# Recognition of a Gluconokinase Surface by a Small Binder

The target is gluconokinase from Paracoccaceae, an enzyme that phosphorylates gluconate; the sequence may be one domain of it.

Target sequence: MQNVTNPSNLCVLVMGPSGVGKSTFAQALANALNANFIEGDDYHPPENRAAMSAGQPLTDEMRMPWLNTLANAVKTSGIGRDTVFTCSALKLRYRDLLRIGIGDLQLLCLSAPRDLIRARMNARQHFMPAELLDSQIEALEIPTSEENPIMLDMSQDLDANIRIAISELTRRQD

The binder is a 77-residue miniprotein, a helix followed by a five-stranded sheet.

Starting design: DEFEDYVLDFLEDWDFDDYTYRLARRGNLYKAYLKREGGTLNFLIKARKEGDRFYVYSISGYDYDTNEFFRKRFKRR

Modelled complex:
């Protein structure tokens, strides 16, 4: 039995329900950190993408292969460079599955009022039905202090949230 | 290291000799990530320190060949 050397690079998971602004925030954060950016939704197999386009919620069984593929991509990206990646990751078990594949994560939990999320989705002409958004919000297991999350209110300005995230991530690297 | 010794005893007691581990800590939360080279089943063990003893309160496992995930929670003994 041996202790493996801890990873040297920062790995940031940007989580929250669809439409909360994960991709925009995470891309801006990755740029500010000079980190790799990985869009978690790009790793869904075709059957998951078809279900999401049809407005159907994904089952846990449909999520597991997706989360495993995503974790492997993030782990590979983390060789020699910091990584910021997106994943709704609404349940603790999904976040722990990602941790098993990747290791410890810096967790940024994005929230916004439901009406703001709906307004942003309508402006992008996204096809997600309101029932699916409601189910995501109800399924959300908000990270507790055990996960040491950085909580970000997406009703605030993007630049302000980026500054908060960088400040907290920097403080934690001590 | 106290937590490392605890993890090594745990691995020996459960015949996990082929597993390597990586440890993490934040405050009173201690984690051990277990993986086996060539294996498909990996684990995350979560423990807290109370006094001078460690108590495992969660073991999660994922087998990436079968895509099966489990989590077992434990009450403090």
């Amino acid at each position: 039995m041996q202790n493996v050397t801890n990873p040297s690079n920062l790995c940031v998971l940007v989580m929250g329900p669809s439409g909360v602004g994960k991709s925009t925030f995470a891309q801006a954060l990755a740029n500010a950190l000079n980190a790799n950016f990985i869009e978690g939704d790009d790793y869904h197999p075709p059957e998951n993408r078809a279900a999401m386009s049809a407005g159907q919620p994904l089952t846990d069984e449909m999520r597991m292969p997706w989360l495993n593929t995503l974790a492997n991509a993030v782990k590979t990206s983390g060789i020699g460079r910091d990584t910021v990646f997106t994943c709704s990751a609404l349940k603790l078990r999904y976040r722990d599955l990602l941790r098993i594949g990747i290791g410890d994560l810096q967790l940024l939990c994005l929230s916004a009022p439901r009406d703001l999320i709906r307004a942003r989705m309508n402006a992008r002409q996204h096809f997600m039905p309101a029932e699916l958004l409601d189910s995501q919000i109800e399924a959300l297991e908000i990270p507790t202090s055990e996960e040491n999350p950085i909580m970000l209110d997406m009703s605030q300005d993007l630049d302000a949230n980026i500054r908060i995230a960088i400040s907290e991530l920097t403080r934690r690297q001590d | 290291d106290e937590f490392e010794d605890y993890v090594l005893d745990f691995l020996e007691d459960w015949d996990f000799d082929d597993y390597t581990y990586r440890l993490a800590r934040r405050g009173n939360l201690y984690k051990a990530y277990l993986k086996r080279e060539g294996g498909t089943l990996n684990f995350l063990i979560k423990a807290r320190k109370e006094g001078d003893r460690f108590y495992v309160y969660s073991i999660s496992g994922y087998d990436y060949d079968t895509n099966e995930f489990f989590r077992k929670r434990f009450k403090r003994r």

## The site

The binder faces three kinds of surface. Met64, Leu92, Leu97 and Ile100 of the target offer nonpolar contact from its helices. Asp96, Asp104 and Glu146 supply negative charge, with Lys75, Arg93 and Arg99 as positive neighbours. The target's first residues, Met1 to Val4, form a loop beside the binder's helix 1 and strand 1.

Everything below is computed: a structure prediction model supplied both the poses and the interface score that ranks each candidate, and no assay was run. Each candidate was compared with the working design, the best so far.

## The sheet over the target's helices

The first candidate carried Tyr62Trp, in the binder's strand 4. Tyr62 hydrogen-bonded through its side chain to the backbone of the target's Met64 and packed against Asn68, Leu97 and Ile100. The candidate was far inferior by the score, and the starting design remained the working design. The model gave Trp62 no reliable placement. Tryptophan is bulkier than tyrosine, so a poor fit is a likely reason.

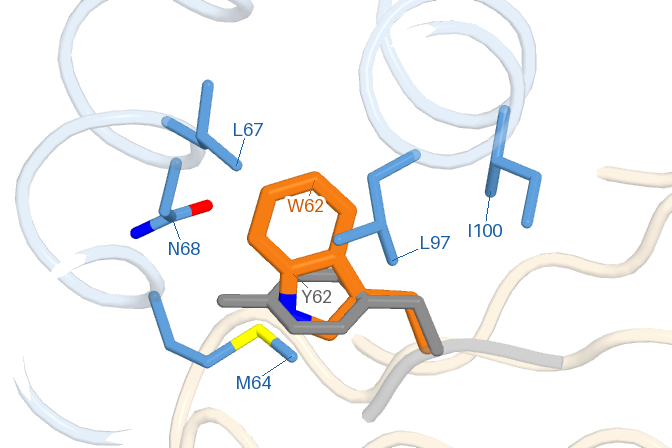
Tyr62Trp, with the old side chain in gray, the new one in orange and target residues including Met64, Asn68, Leu97 and Ile100 in blue. These views use one predicted model apiece and draw its polar contacts as dashes; the text counts only contacts that most of the models share.

Next came Asn67Phe, in strand 5, where Asn67 lay against the target's Pro65. This too was far inferior by the score, and Asn67 stayed. No trustworthy position emerged for Phe67. A large nonpolar ring in place of a small polar side chain may be too much for this spot.

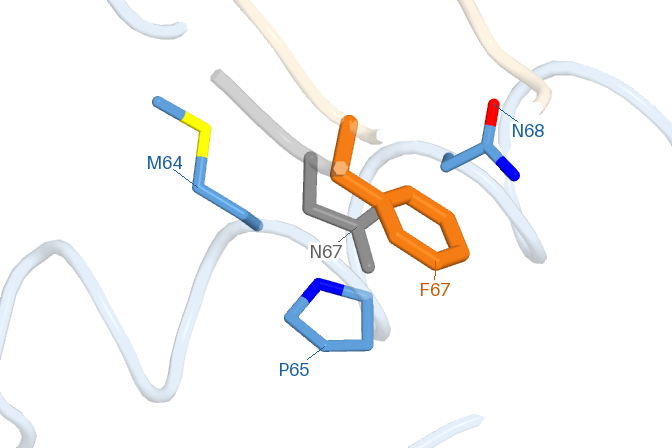
Asn67Phe beside the target's Met64, Pro65 and Asn68.

Leu44Pro altered strand 3, where Leu44 packed against the target's Asp96 and Ile100. By the score the result was far inferior, so leucine was retained. The contacts of Pro44 could not be resolved with confidence. Proline lacks leucine's longer, branched side chain and is poorly suited to a strand; either could have contributed.

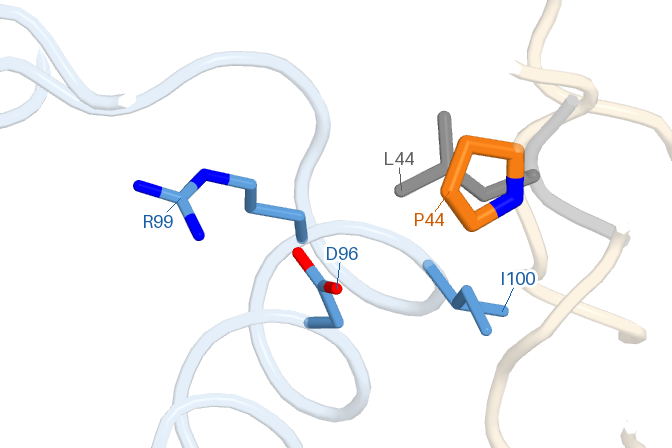
Leu44Pro laid onto the earlier design's pose, near the target's Asp96, Arg99 and Ile100.

At position 69 in strand 5, the replacement was Phe69Tyr. Phe69 packed against the target's Met64, Arg93 and Leu97. The candidate was inferior by the score, though not drastically, and was set aside. Tyr69 had no dependable pose. Since tyrosine keeps the aromatic ring and adds only a hydroxyl, the contacts do not explain the drop.

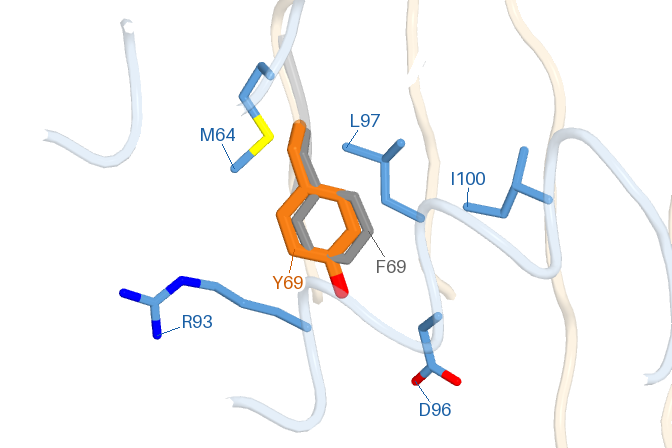
Phe69Tyr, with the target's Met64, Arg93 and Leu97 among the residues drawn.

Tyr57Arg placed a positive charge in strand 4, where Tyr57 both packed against the target's Glu146 and hydrogen-bonded to it. The outcome was far inferior by the score, and Tyr57 remained. Arg57 could not be placed confidently. Opposite charge alone would seem to suit Glu146, so the loss of the aromatic ring may have mattered more.

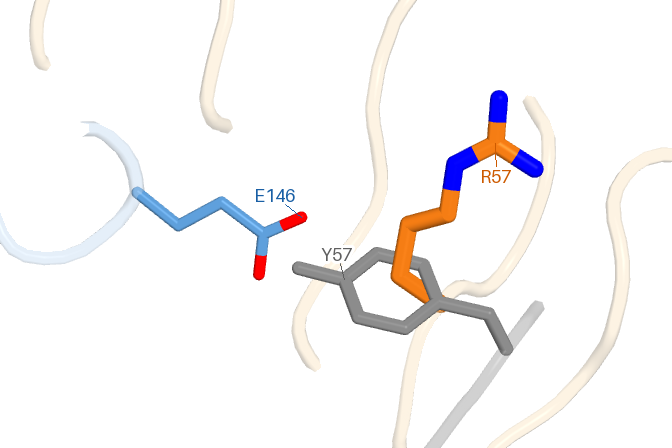
Tyr57Arg facing the target's Glu146.

## Helix 1 and the start of the sheet

One candidate combined four replacements: Leu8Asp, Leu23Phe, Asn42Leu and Arg71Lys. Leu8 packed against the target's Met1; Leu23 and Asn42 only grazed Asn3 and Ile100; Arg71 packed against Leu92 and formed a salt bridge with Asp96. Together they were far inferior by the score, and none was adopted. All four new side chains lacked a reliable pose. Putting a charged aspartate where leucine met Met1 is a plausible cost, but the set cannot be untangled.

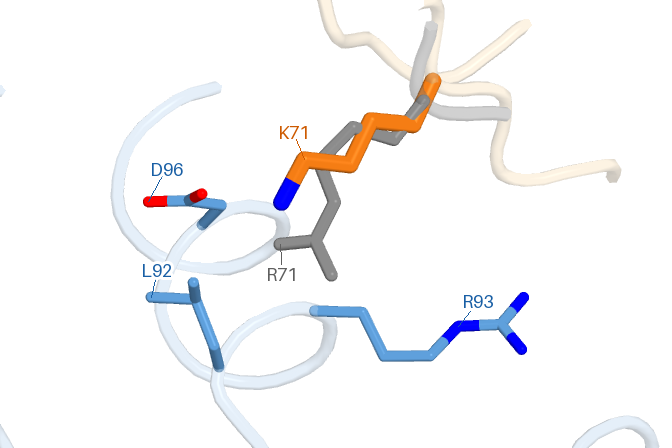
Arg71Lys, from the four-replacement candidate, laid onto the earlier pose near the target's Leu92, Arg93 and Asp96.

Glu12Arg reversed a charge on helix 1, at a residue that made only marginal contact with the target's Met1. It proved inferior by the score, and Glu12 was kept. The model settled on no clear position for Arg12, and so slight a contact offers no explanation.

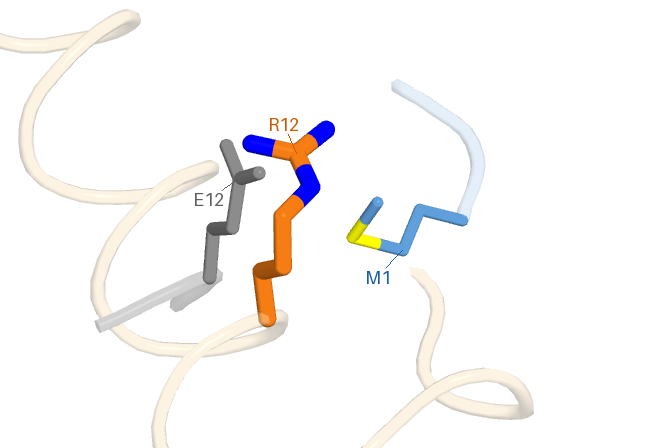
Glu12Arg near the target's Met1.

Leu23Thr followed, in strand 1, where Leu23 just reached the target's Asn3. This candidate was superior by the score and became the working design, with Thr23 carried forward. Thr23 itself made no lasting contact with the target. The gain therefore has no direct explanation at the interface, although a smaller, more polar residue may suit this position better.

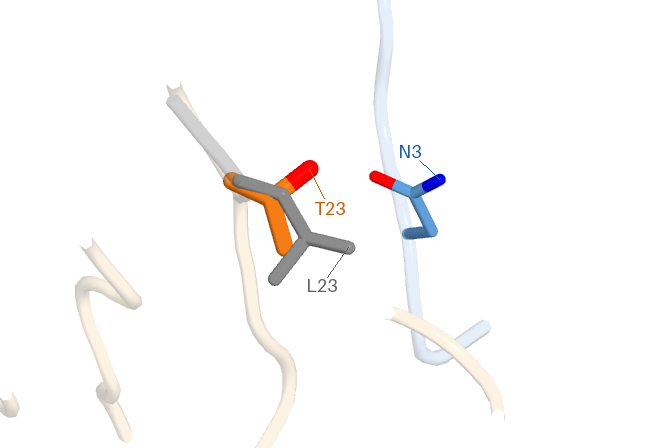
Leu23Thr near the target's Asn3.

## The central strands

Leu44Met exchanged one nonpolar side chain for another at a position packed against the target's Asp96, Arg99 and Ile100. It was far inferior by the score, leaving Leu44 in place. Met44 had no well-defined pose. Because methionine is also nonpolar, the shape of leucine probably matters here as well as its greasiness.

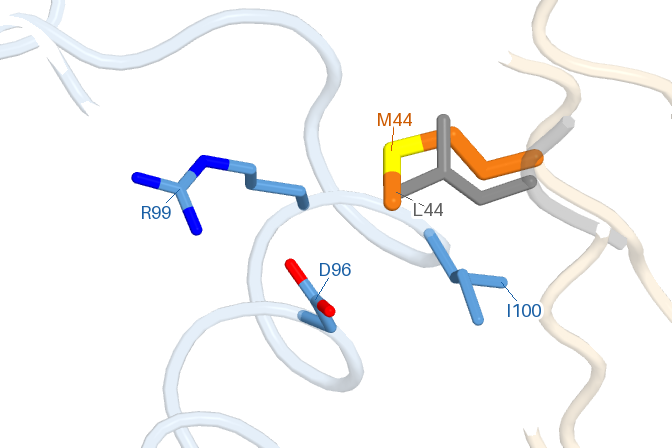
Leu44Met beside the target's Asp96, Arg99 and Ile100.

Tyr33Gln concerned strand 2. Tyr33 packed against the target's Arg99, Gly103 and Asp104, and its side chain hydrogen-bonded to both the backbone and the side chain of Asp104. The candidate was far inferior by the score, so Tyr33 stayed. No convincing placement was found for Gln33. Glutamine can still hydrogen-bond but has no ring, which points to the aromatic surface as a likely need.

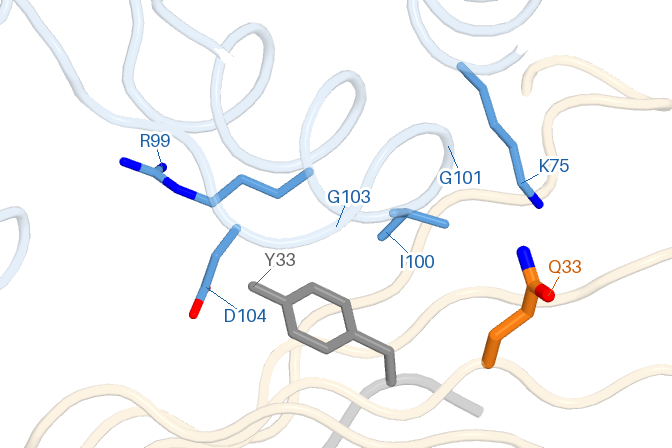
Tyr33Gln laid onto the earlier pose, near target residues including Arg99, Gly103 and Asp104.

Tyr62Trp was then examined in the working design containing Thr23. Tyr62 still packed against the target's Asn68, Leu97 and Ile100 and hydrogen-bonded to the backbone of Met64. Again the result was far inferior by the score, and tyrosine was retained. Trp62 remained without a dependable pose, consistent with the earlier inference that its bulk fits poorly.

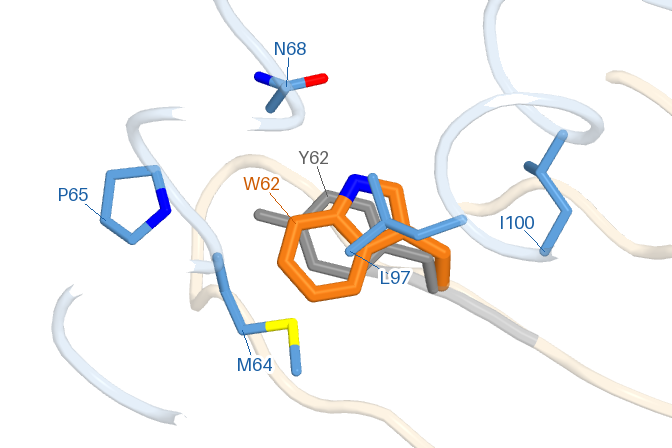
Tyr62Trp in the Thr23 background, laid onto the earlier pose near the target's Met64, Asn68, Leu97 and Ile100.

## Around Asp104 and the outer strands

Ala24His enlarged a strand 1 residue that packed against the target's Asp104. The candidate was level with the working design by the score, and Ala24 stayed. His24 kept the packing and added a hydrogen bond to Asp104. Elsewhere, however, Tyr62 lost its hydrogen bond to the backbone of Met64 and Asn67 lost its contact with Pro65, which may have offset the gain.

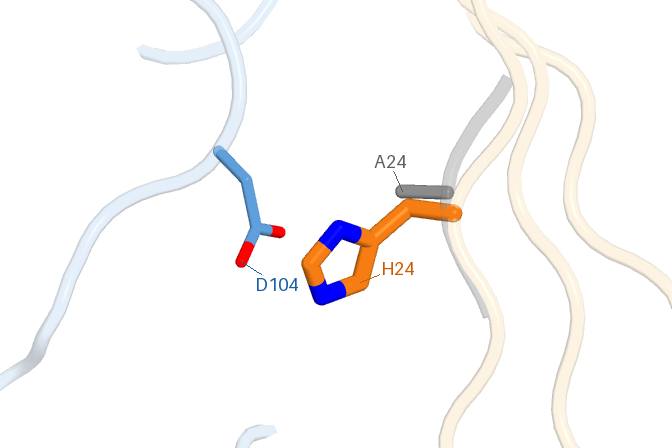
Ala24His facing the target's Asp104.

A second set of four joined Ala24Ser, Arg26His, Phe69Tyr and Arg71Glu. Ala24 touched the target's Asp104; Arg26 hydrogen-bonded to the backbone of Ser145 and Glu146 and packed against Asn148; Phe69 lay against Met64, Arg93 and Leu97; Arg71 packed against Leu92. The candidate was far superior by the score, and all four were carried forward. Ser24 hydrogen-bonded to Asp104, His26 kept only the Asn148 packing, and Tyr69 preserved the contacts of Phe69. Glu71 sat near Asp96, a like charge that is unlikely to help by itself. Tyr57 regained its hydrogen bond to Glu146. The gain belongs to the set; Phe69Tyr alone had been inferior in the starting design.

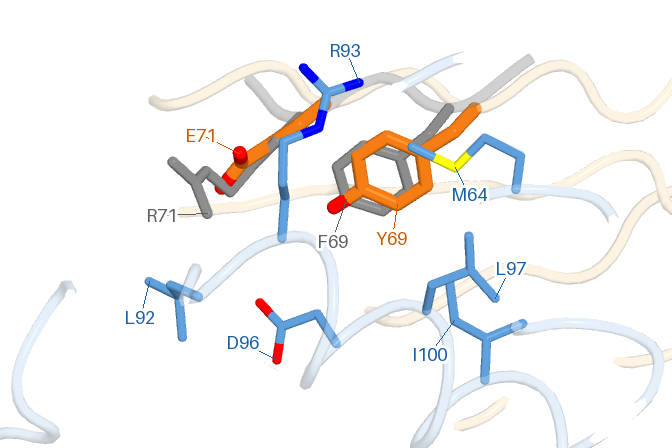
Phe69Tyr and Arg71Glu, from the four-replacement candidate, with the target's Met64, Leu92, Arg93, Asp96 and Leu97 among the residues drawn.

Leu8Met, Ser24Met, Tyr64Ser and Tyr69Val were combined next. In the working design Leu8 packed against the target's Met1, Ser24 hydrogen-bonded to Asp104, Tyr64 brushed Asn68, and Tyr69 packed against Met64, Arg93 and Leu97. The combination was far inferior by the score, and none was taken up. None of the new side chains was confidently positioned. Losing the ring at 69 and the polar group at 24 are both plausible costs, but neither was isolated.

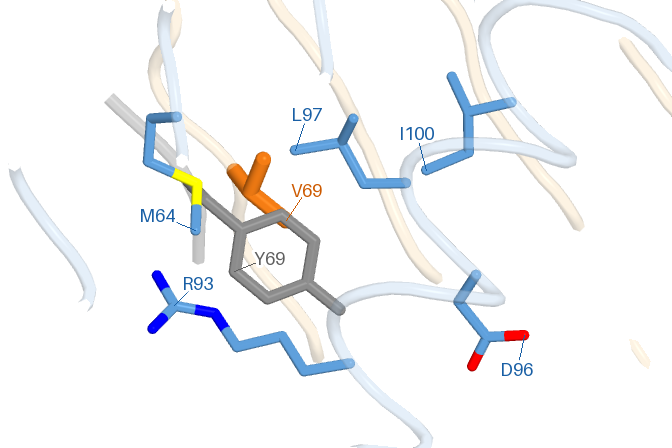
Tyr69Val, with the target's Met64, Arg93 and Leu97 among the residues drawn.

Another candidate brought together Lys31Arg, Leu44Val, Lys46Tyr and Tyr64Leu. Lys31 formed a salt bridge with the target's Asp104 while lying near Arg99; Leu44 packed against Asp96 and Ile100; Lys46 bridged Asp96 and Glu146; Tyr64 lightly touched Asn68. The result was far inferior by the score, and the working design was unchanged. The model was unsure of all four new residues. Lys46Tyr removed a positive charge facing two acids, a likely cost, though the others may share it.

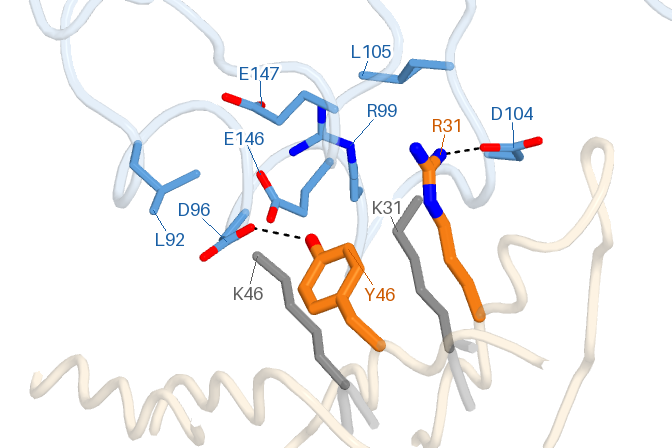
Lys31Arg and Lys46Tyr, from the four-replacement candidate, with the target's Asp96, Arg99, Asp104 and Glu146 among the residues drawn.

Tyr6Val changed a helix 1 residue with no lasting contact with the target. The candidate matched the working design by the score, and Tyr6 was retained. Val6 was equally detached, which fits the neutral result, although the binder's Arg73 gained a salt bridge with the target's Glu146.

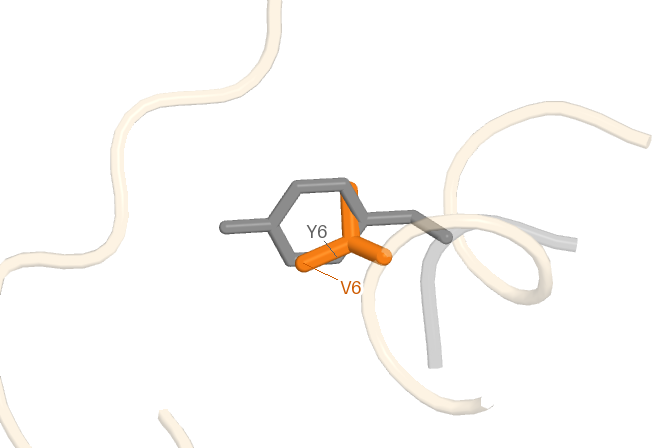
Tyr6Val on helix 1, with no target residue close enough to be drawn.

Leu29Phe, in strand 2, replaced a leucine that packed against the target's Glu146. It was superior by the score, and Phe29 entered the working design. The ring still packed against Glu146, and His26 gained a hydrogen bond to the backbone of Ser145. In exchange, Lys31 lost its salt bridge with Asp104, and Tyr33 its hydrogen bond to that residue's backbone. Phenylalanine's broader nonpolar surface may account for the gain.

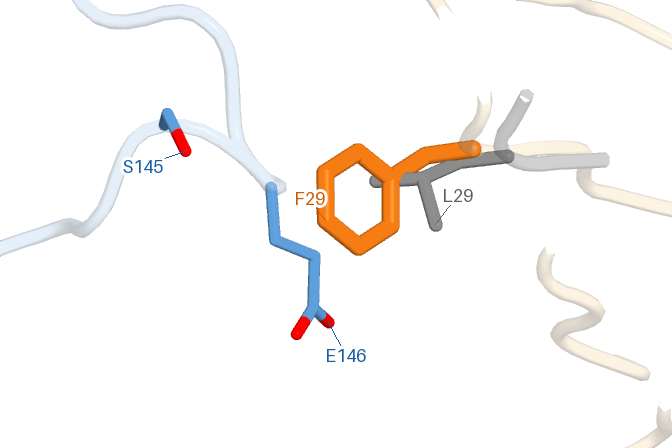
Leu29Phe near the target's Ser145 and Glu146.

## The finished interface

This last working design is the overall best, far superior to the starting design by the score. It carries Leu23Thr, Ala24Ser, Arg26His, Leu29Phe, Phe69Tyr and Arg71Glu.

Final design: DEFEDYVLDFLEDWDFDDYTYRTSRHGNFYKAYLKREGGTLNFLIKARKEGDRFYVYSISGYDYDTNEYFEKRFKRR

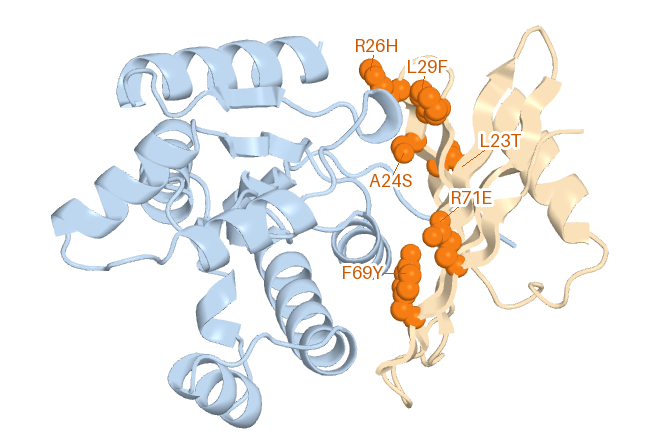
The whole final complex, with the target in pale blue, the binder in pale orange and the side chains that differ from the starting design as orange spheres.

## What this target wants from a binder

The predictions favor a snug, largely aromatic face over the target's helices. Tyr62 is best left as tyrosine: tryptophan was far inferior in both backgrounds. Its fit seems to matter more than its hydrogen bond to Met64, which is absent from the final model. Leu44 should stay leucine, since proline and methionine each failed by the score and valine was part of a failed set. Asn67 appears to need something smaller than phenylalanine.

Position 69 calls for an aromatic ring, but the choice depends on context: tyrosine was inferior alone, yet belonged to the set that was far superior.

Near the acids, the predictions favor tyrosine at 33 and 57, where a polar or charged side chain without a ring did not suffice. Lysine at 46 is a sensible partner for Asp96 and Glu146, though its value was never isolated. At 24, a small polar serine can reach Asp104, but histidine reached it too without improving the score, so that hydrogen bond alone is no guarantee. Phenylalanine is favored over leucine at 29. The separate effects of His26 and Glu71 remain unknown.

Along the target's first residues, nonpolar Leu8 and Leu11 meet Met1, while the backbone of Tyr21 pairs with Gln2 and Val4. Leu8 is worth keeping, though its replacements were tried only in sets. Threonine is favored at 23 and glutamate over arginine at 12, even though neither makes a substantial contact: residues at the rim can matter to the prediction without touching much of the target.